# Minibinder variants against an Xcc1710-like domain-containing protein

The target is an Xcc1710-like domain-containing protein from Gammaproteobacteria.

Target sequence: MKLNIDSSSARYIINAYETGRITVNNQVYSQSLIVTSDQLINQWEPARVEQIDATHILYLVELNPEIILLGTGKTLQFPHPELISIAMQQGIGFEVMDTGSACRTYNILSAEDRNIAAALIML

Starting minibinder sequence: MSAIERAREKLKEILEKASERVRRRFERSIFFKNLKSLLENEESDDEIVRMYLEYFARLVEIYN

The two are predicted to dock like this:
Amino acid sequence: MKLNIDSSSARYIINAYETGRITVNNQVYSQSLIVTSDQLINQWEPARVEQIDATHILYLVELNPEIILLGTGKTLQFPHPELISIAMQQGIGFEVMDTGSACRTYNILSAEDRNIAAALIML
Amino acid sequence: MSAIERAREKLKEILEKASERVRRRFERSIFFKNLKSLLENEESDDEIVRMYLEYFARLVEIYN
Repeated sequence: MKLNIDSSSARYIINAYETGRITVNNQVYSQSLIVTSDQLINQWEPARVEQIDATHILYLVELNPEIILLGTGKTLQFPHPELISIAMQQGIGFEVMDTGSACRTYNILSAEDRNIAAALIML
Repeated sequence: MSAIERAREKLKEILEKASERVRRRFERSIFFKNLKSLLENEESDDEIVRMYLEYFARLVEIYN
């Protein structure tokens, strides 16, 4: 007998991603956004990794996640490493990956009831 | 020496400079898992490997 025990209390599930478009709970978004299990913030200011500054990271930290997942768009781009230390000094994990990978990782971790903030750049 | 062998040596150098606190923080991270996976694959893109190593070296300098 094969059992797929797929239980998620997350209010927001990422259905699809392609460059420039992400579908969350069957709605399409084309701007950078933040997804957590209980919030969707559809106007995260940075449109590109190099536009991320300390204010943007502090905003994510104030959501008090266990882990921040940064989706950097179509391709992997590392932010300035000093920015990551803002989260790490608060004991918050910070993981950087392309946005496709971030979407998949968010869905996996949120299904495990982990407190995740996915900050997703679309391009 | 091949590019991947030089990259493996570079990782050793970075880890030798890292404090125990830094090693513990990153050893279970997705970042570090991906870096190790890249270094185990002879066909890895040299530019991607360099990006990971340069970034890790910088993180060690800051977080140590």

All structures and binding outcomes here are predictions from modelled interfaces, not measurements.

## Design 1: Y63L

With Y63L, in binder helix 4, predicted affinity increases greatly over the start. The tyrosine packs only on target M88, whereas leucine lies against S85, M88 and Q89 along a target helix. Binder R25 also gains contact with target G91 and a hydrogen bond to the I92 backbone. The compact, branched side chain probably fits this helical surface better. This design becomes the running best.

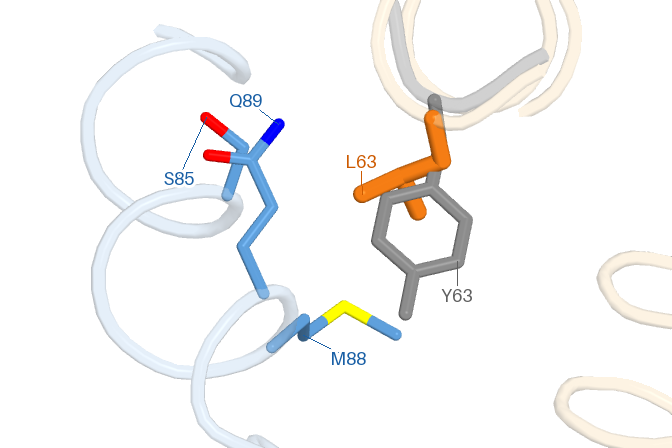
Y63L beside target S85, M88 and Q89, with the old side chain gray, the new one orange and target residues blue. In every panel, a dashed line is a polar contact in that particular model; the text counts only contacts that most of the models share.

## Design 2: R25I and Y55F

R25I in helix 2 and Y55F in helix 4 together come out ahead in the prediction. Binder R25 packs on target M88 and G91 and hydrogen-bonds to the M88 and I92 backbones, while isoleucine only grazes M88. F55 keeps target F78 and P81 and adds I84, but lacks the hydroxyl that bonds to the P79 backbone. Binder L59 gains target M88. This design alone cannot show which mutation helps, and both are carried forward.

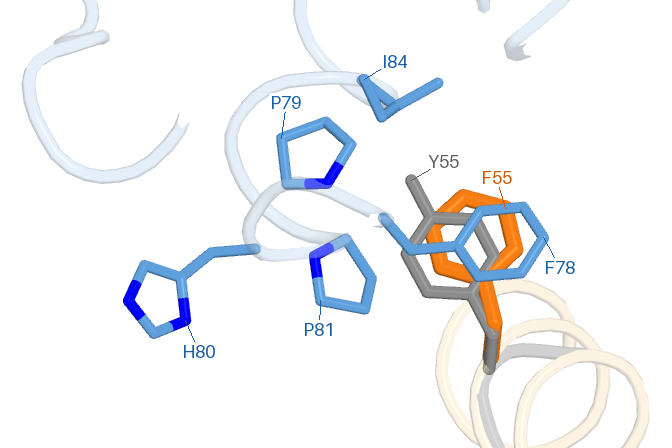
Y55F with target F78, P79, H80, P81 and I84.

## Design 3: F26V

F26V, in helix 2, is expected to reduce affinity sharply. The phenylalanine rests on target M88, and with valine the binder has no reliable modelled placement. Valine is probably too short to reach the methionine, so F26 stays.

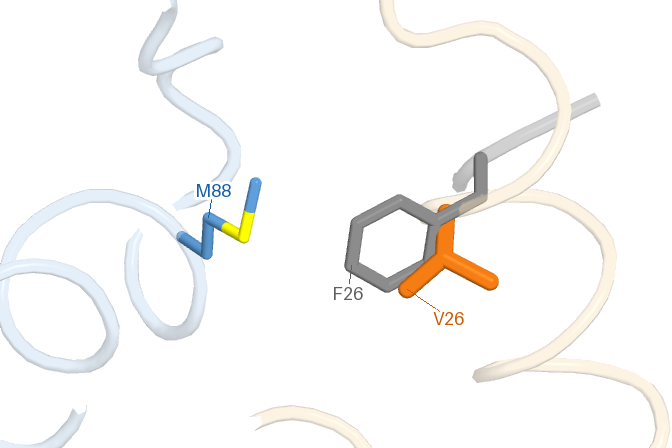
F26V beside target M88.

## Design 4: F26M

The predicted effect of F26M is strongly negative. Methionine is longer than valine and still hydrophobic, yet this complex is also too uncertain to assign contacts. Together, the two mutations suggest that target M88 favors the broad, rigid face of an aromatic ring here.

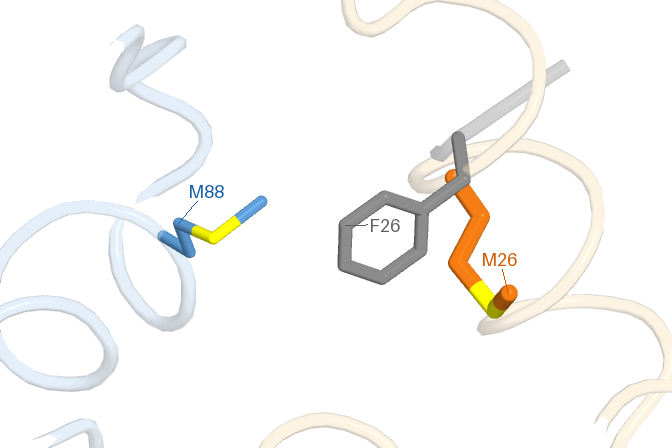
F26M near target M88, with the variant laid onto the earlier design's pose.

## Design 5: I30H

I30H, in helix 3, comes out far behind the running best in the prediction. Histidine preserves the backbone hydrogen bond and packing with E95, on a target strand, but loses isoleucine's contact with target M97. That nonpolar contact may be an important part of what this position supplies.

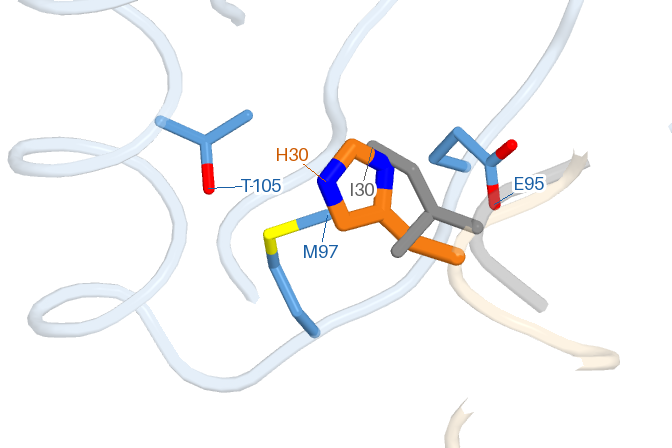
I30H with target E95, M97 and T105.

## Design 6: F55Y

Predicted affinity increases when F55Y returns tyrosine to helix 4. The ring keeps target F78, P81 and I84, adds packing on P79 and regains the hydrogen bond to its backbone, while binder L59 loses target M88. The hydroxyl plausibly anchors the ring against the target loop.

This design becomes the running best. It differs from design 1 only by R25I, so that mutation accounts for the predicted gain in design 2, although isoleucine's sparse contacts do not explain why.

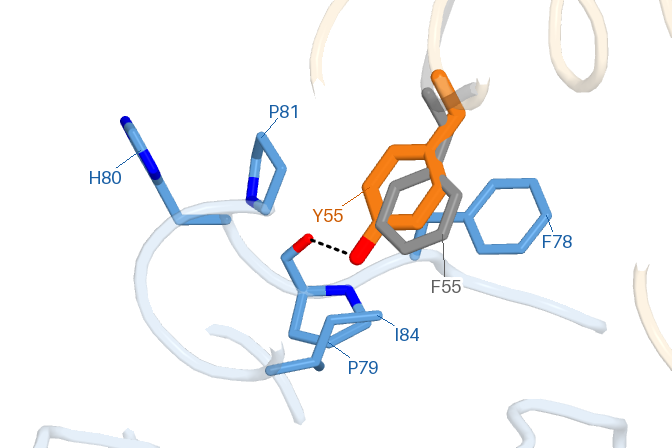
F55Y among target F78, P79, H80, P81 and I84.

## Design 7: I30L and F31Y

Combining I30L and F31Y in helix 3 has a large negative predicted effect. In the running best, both binder residues hydrogen-bond through their backbones to target E95, with I30 packing on E95 and M97, and F31 on F78. The variant cannot be placed with confidence. Altered branching or the added hydroxyl could disturb this fit, but their effects cannot be separated.

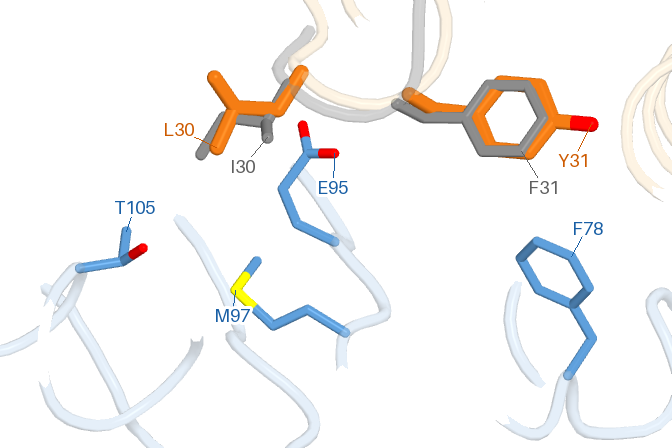
I30L and F31Y with target F78, E95, M97 and T105.

## Design 8: L63M

With L63M, in helix 4, predicted affinity decreases. Methionine still meets target M88 and Q89 but gives up S85. Leucine's branched end appears to cover this stretch of helix more fully than an unbranched chain, and L63 is retained.

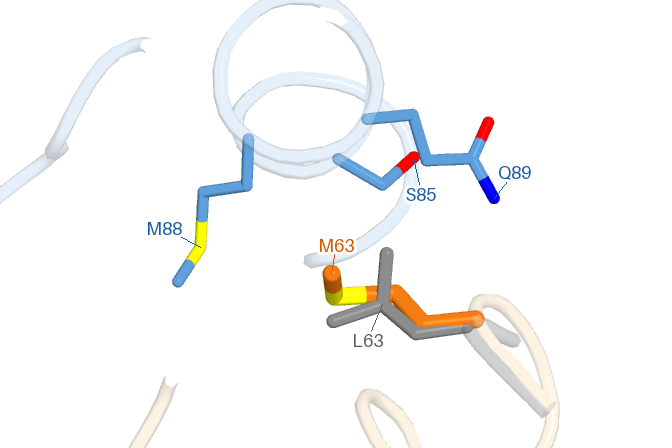
L63M against target S85, M88 and Q89.

## Design 9: L59M

L59M, in helix 4, is expected to reduce affinity substantially. Both side chains pack on target P81 and I84, so the contact changes lie elsewhere: binder Y55 loses its hydrogen bond to target P79, and binder L63 loses target Q89. Position 59 sits a helical turn from each, and its shape may determine how well these neighbors settle.

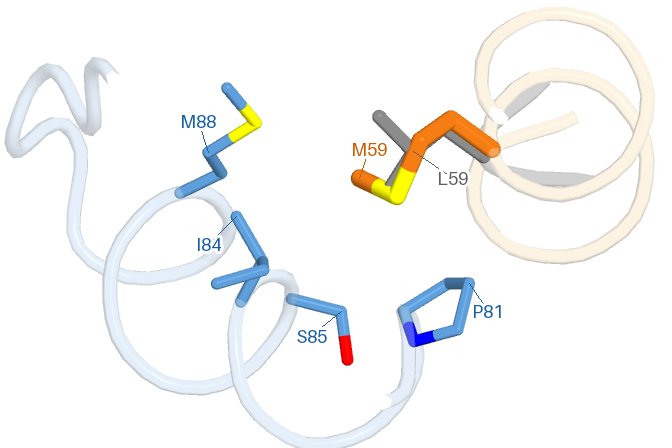
L59M with target P81, I84, S85 and M88.

## Design 10: Y55I

Y55I falls far behind in the prediction. It removes the helix 4 tyrosine that spans target F78, P79, P81 and I84 and bonds to the P79 backbone, and no dependable binding arrangement emerges. Losing both ring and hydroxyl, with no other mutation to compensate, is a likely cause.

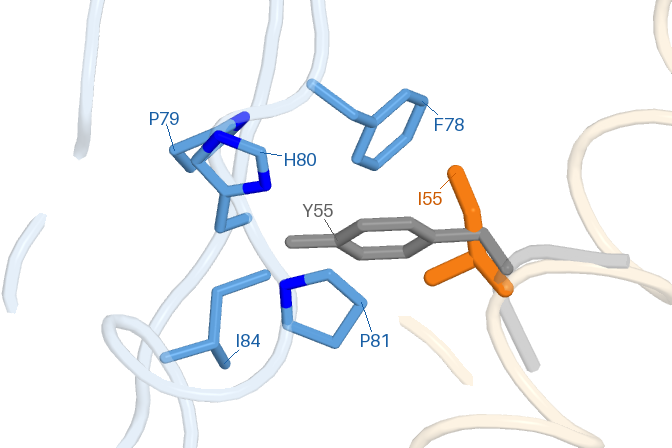
Y55I beside target F78, P79, H80, P81 and I84.

## Design 11: Y52F

Predicted affinity is essentially unchanged by Y52F, in helix 4. Phenylalanine packs on target loop residues L76 and F78 just as tyrosine does, which suggests that the hydroxyl is dispensable here. The running best keeps Y52.

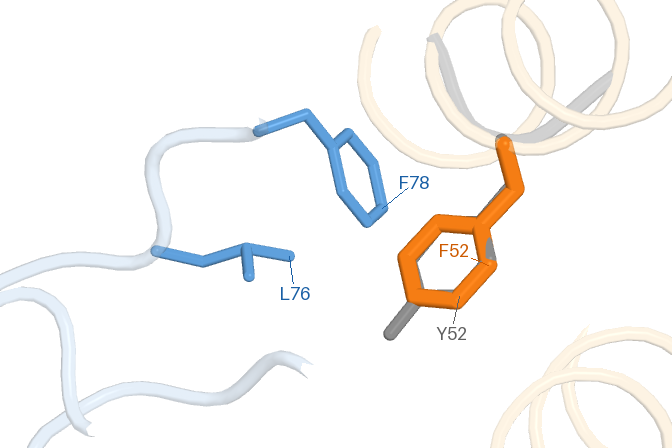
Y52F against target L76 and F78.

## Design 12: I30Y and Y55V

Together, I30Y in helix 3 and Y55V in helix 4 come out about level with the running best in the prediction. Binder Y30 keeps the interactions with target E95 and M97 and also reaches T105. Binder V55 retains target F78 and P81 but loses I84 and P79, including the hydrogen bond, while binder L59 and I62 both gain target S85. The added packing may offset the losses at position 55, though neither mutation is tested alone. Neither is carried forward.

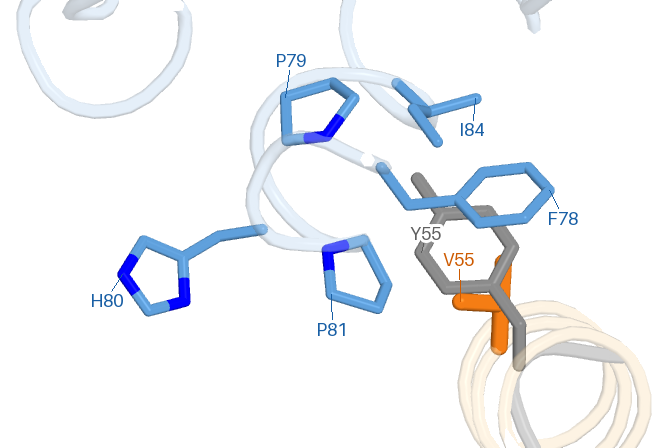
Y55V with target F78, P79, H80, P81 and I84.

## Design 13: L59F

Predicted affinity decreases steeply with L59F, in helix 4. Leucine fits against target P81 and I84, whereas phenylalanine leaves the binder's position unresolved. The ring may be too bulky. Taken with L59M, this points to a need for leucine's shape as well as its hydrophobicity.

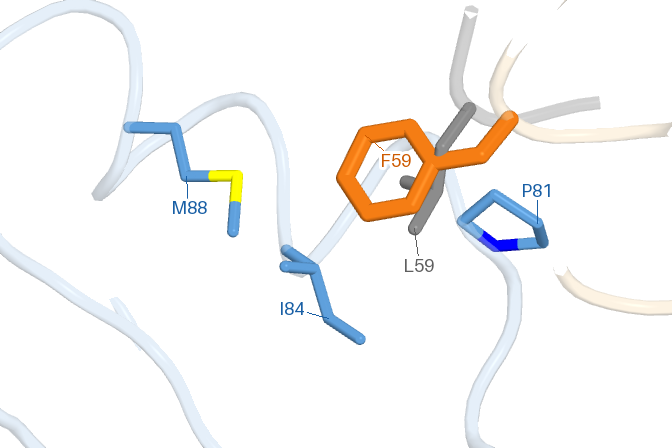
L59F near target P81, I84 and M88.

## Design 14: F26V

F26V, now in a binder carrying Y55, again has a strongly negative predicted effect. The helix 2 ring that meets target M88 is gone, and the modelled complex is once more unreliable. The restored tyrosine apparently cannot make up for that loss.

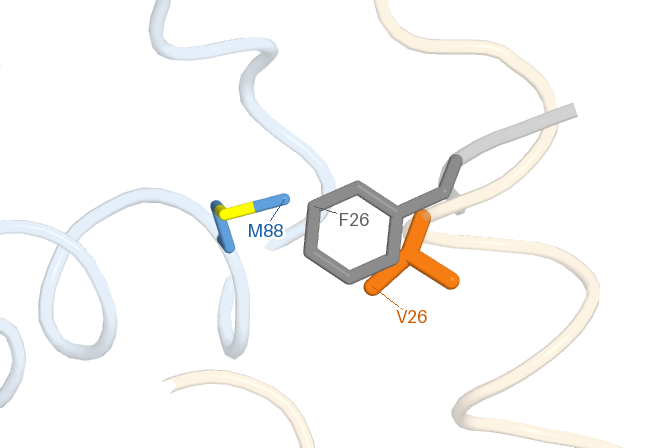
F26V next to target M88.

## Design 15: Y52E

Y52E, in helix 4, is expected to reduce affinity greatly. Glutamate keeps contact with target F78 but loses target L76, as does binder M51. A charged group probably suits this nonpolar patch poorly, whereas either aromatic ring tried here covers it.

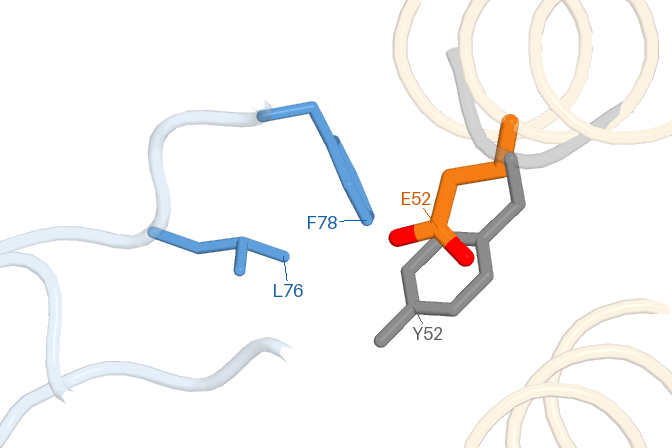
Y52E beside target L76 and F78.

## Design 16: I30V and Y55H

The pair I30V and Y55H, in helices 3 and 4, comes out far behind in the prediction. The shorter V30 holds target E95 but no longer reaches M97. H55 stays on target F78 and P81, without the I84 and P79 packing or the hydrogen bond. The losses at position 55 resemble those in design 12, but here position 30 also loses contact, which may explain the different outcome.

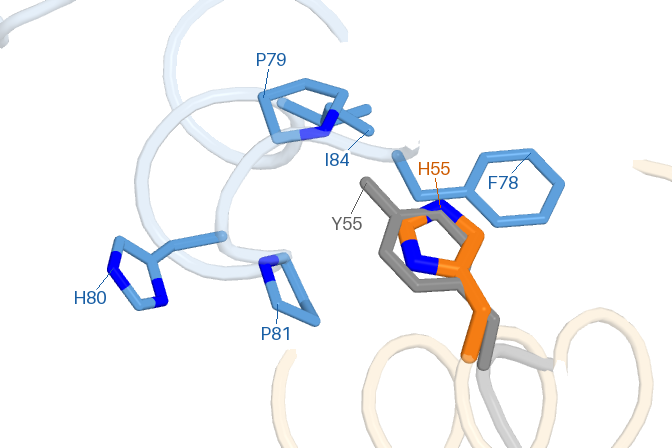
Y55H among target F78, P79, H80, P81 and I84.

## Design 17: Y52F and Y55F

The predicted effect of Y52F with Y55F, both in helix 4, is negative. F52 preserves packing on target L76 and F78. F55 loses the contact and hydrogen bond with target P79, while binder L59 gains target M88. Since Y52F alone is neutral and design 6 favors Y55 over F55, the missing hydroxyl at position 55 is the likely cause.

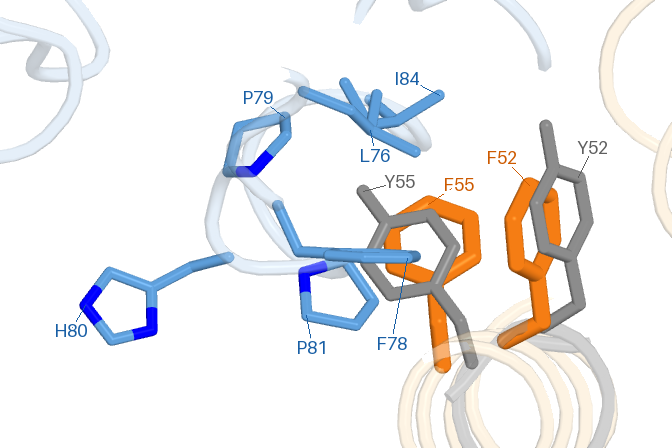
Y52F and Y55F with target L76, F78, P79, H80, P81 and I84.

## Design 18: S29P and I62L

With S29P in a binder loop and I62L in helix 4, predicted affinity decreases sharply. Serine lightly brushes target E95, while proline makes no consistent contact. L62 meets target P81 and E82 as isoleucine does.

The binder shifts, however. Its I30 trades the hydrogen bond and packing with target E95 for contact with target I67, its F31 gains target M88 and G91, and its F26 leaves M88. Proline's constrained backbone may redirect the loop before helix 3, but a contribution from I62L cannot be excluded.

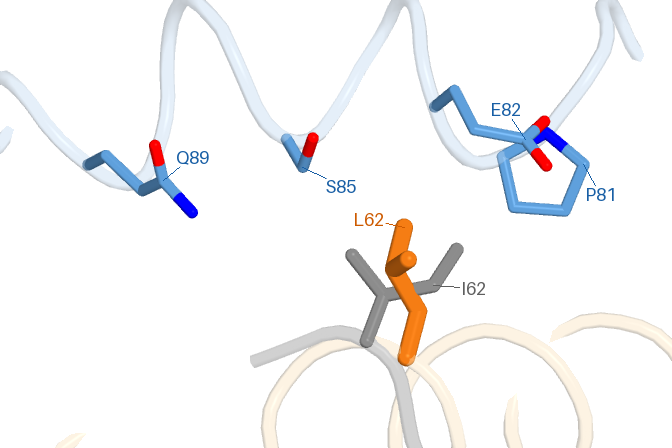
I62L with target P81, E82, S85 and Q89.

## Design 19: F31H

F31H, in helix 3, has a large negative predicted effect. Phenylalanine packs on target F78 while its backbone bonds to target E95, and the histidine variant yields no trustworthy placement. A smaller, more polar ring is probably a poor partner for F78.

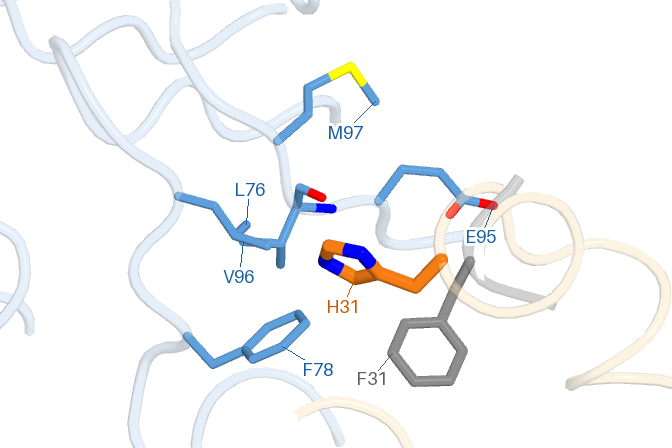
F31H near target L76, F78, E95, V96 and M97, with the variant laid onto the earlier design's pose.

## The overall best: R25I and Y63L

Design 6, which carries R25I and Y63L, is the overall best. It comes out far ahead of the start in the prediction, and its interface is modelled with confidence.

Final sequence: MSAIERAREKLKEILEKASERVRRIFERSIFFKNLKSLLENEESDDEIVRMYLEYFARLVEILN

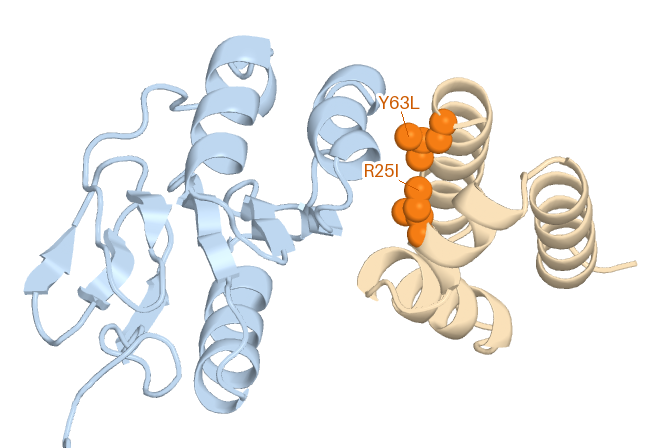
The whole final complex, with the target pale blue, the binder pale orange and side chains that differ from the start as orange spheres.

The predictions favor a largely hydrophobic binder face with closely matched shapes. Along helix 4, M51 and an aromatic residue at 52, tyrosine or phenylalanine, cover target L76 and F78. Tyrosine is preferred at 55, where it combines packing with a hydrogen bond to the target P79 backbone. Leucine suits both position 59, against target P81 and I84, and position 63, against target S85, M88 and Q89. Binder R58 and I62 also meet target P81, but their preferences are not isolated.

Outside that helix, the predictions favor binder F26 on target M88, binder F31 on target F78, and isoleucine over arginine at 25. Position 30 does best with a side chain that reaches target M97, such as isoleucine, while the backbones of 30 and 31 bond to target E95.

The mutations to avoid, by these predictions, are valine or methionine at 26, histidine at 30 or 31, glutamate at 52, methionine or phenylalanine at 59, and tyrosine or methionine at 63. Proline at 29 is suspect, though untested alone. Replacing Y55 is expected to reduce affinity unless other contacts compensate, as they may when valine there is paired with tyrosine at 30.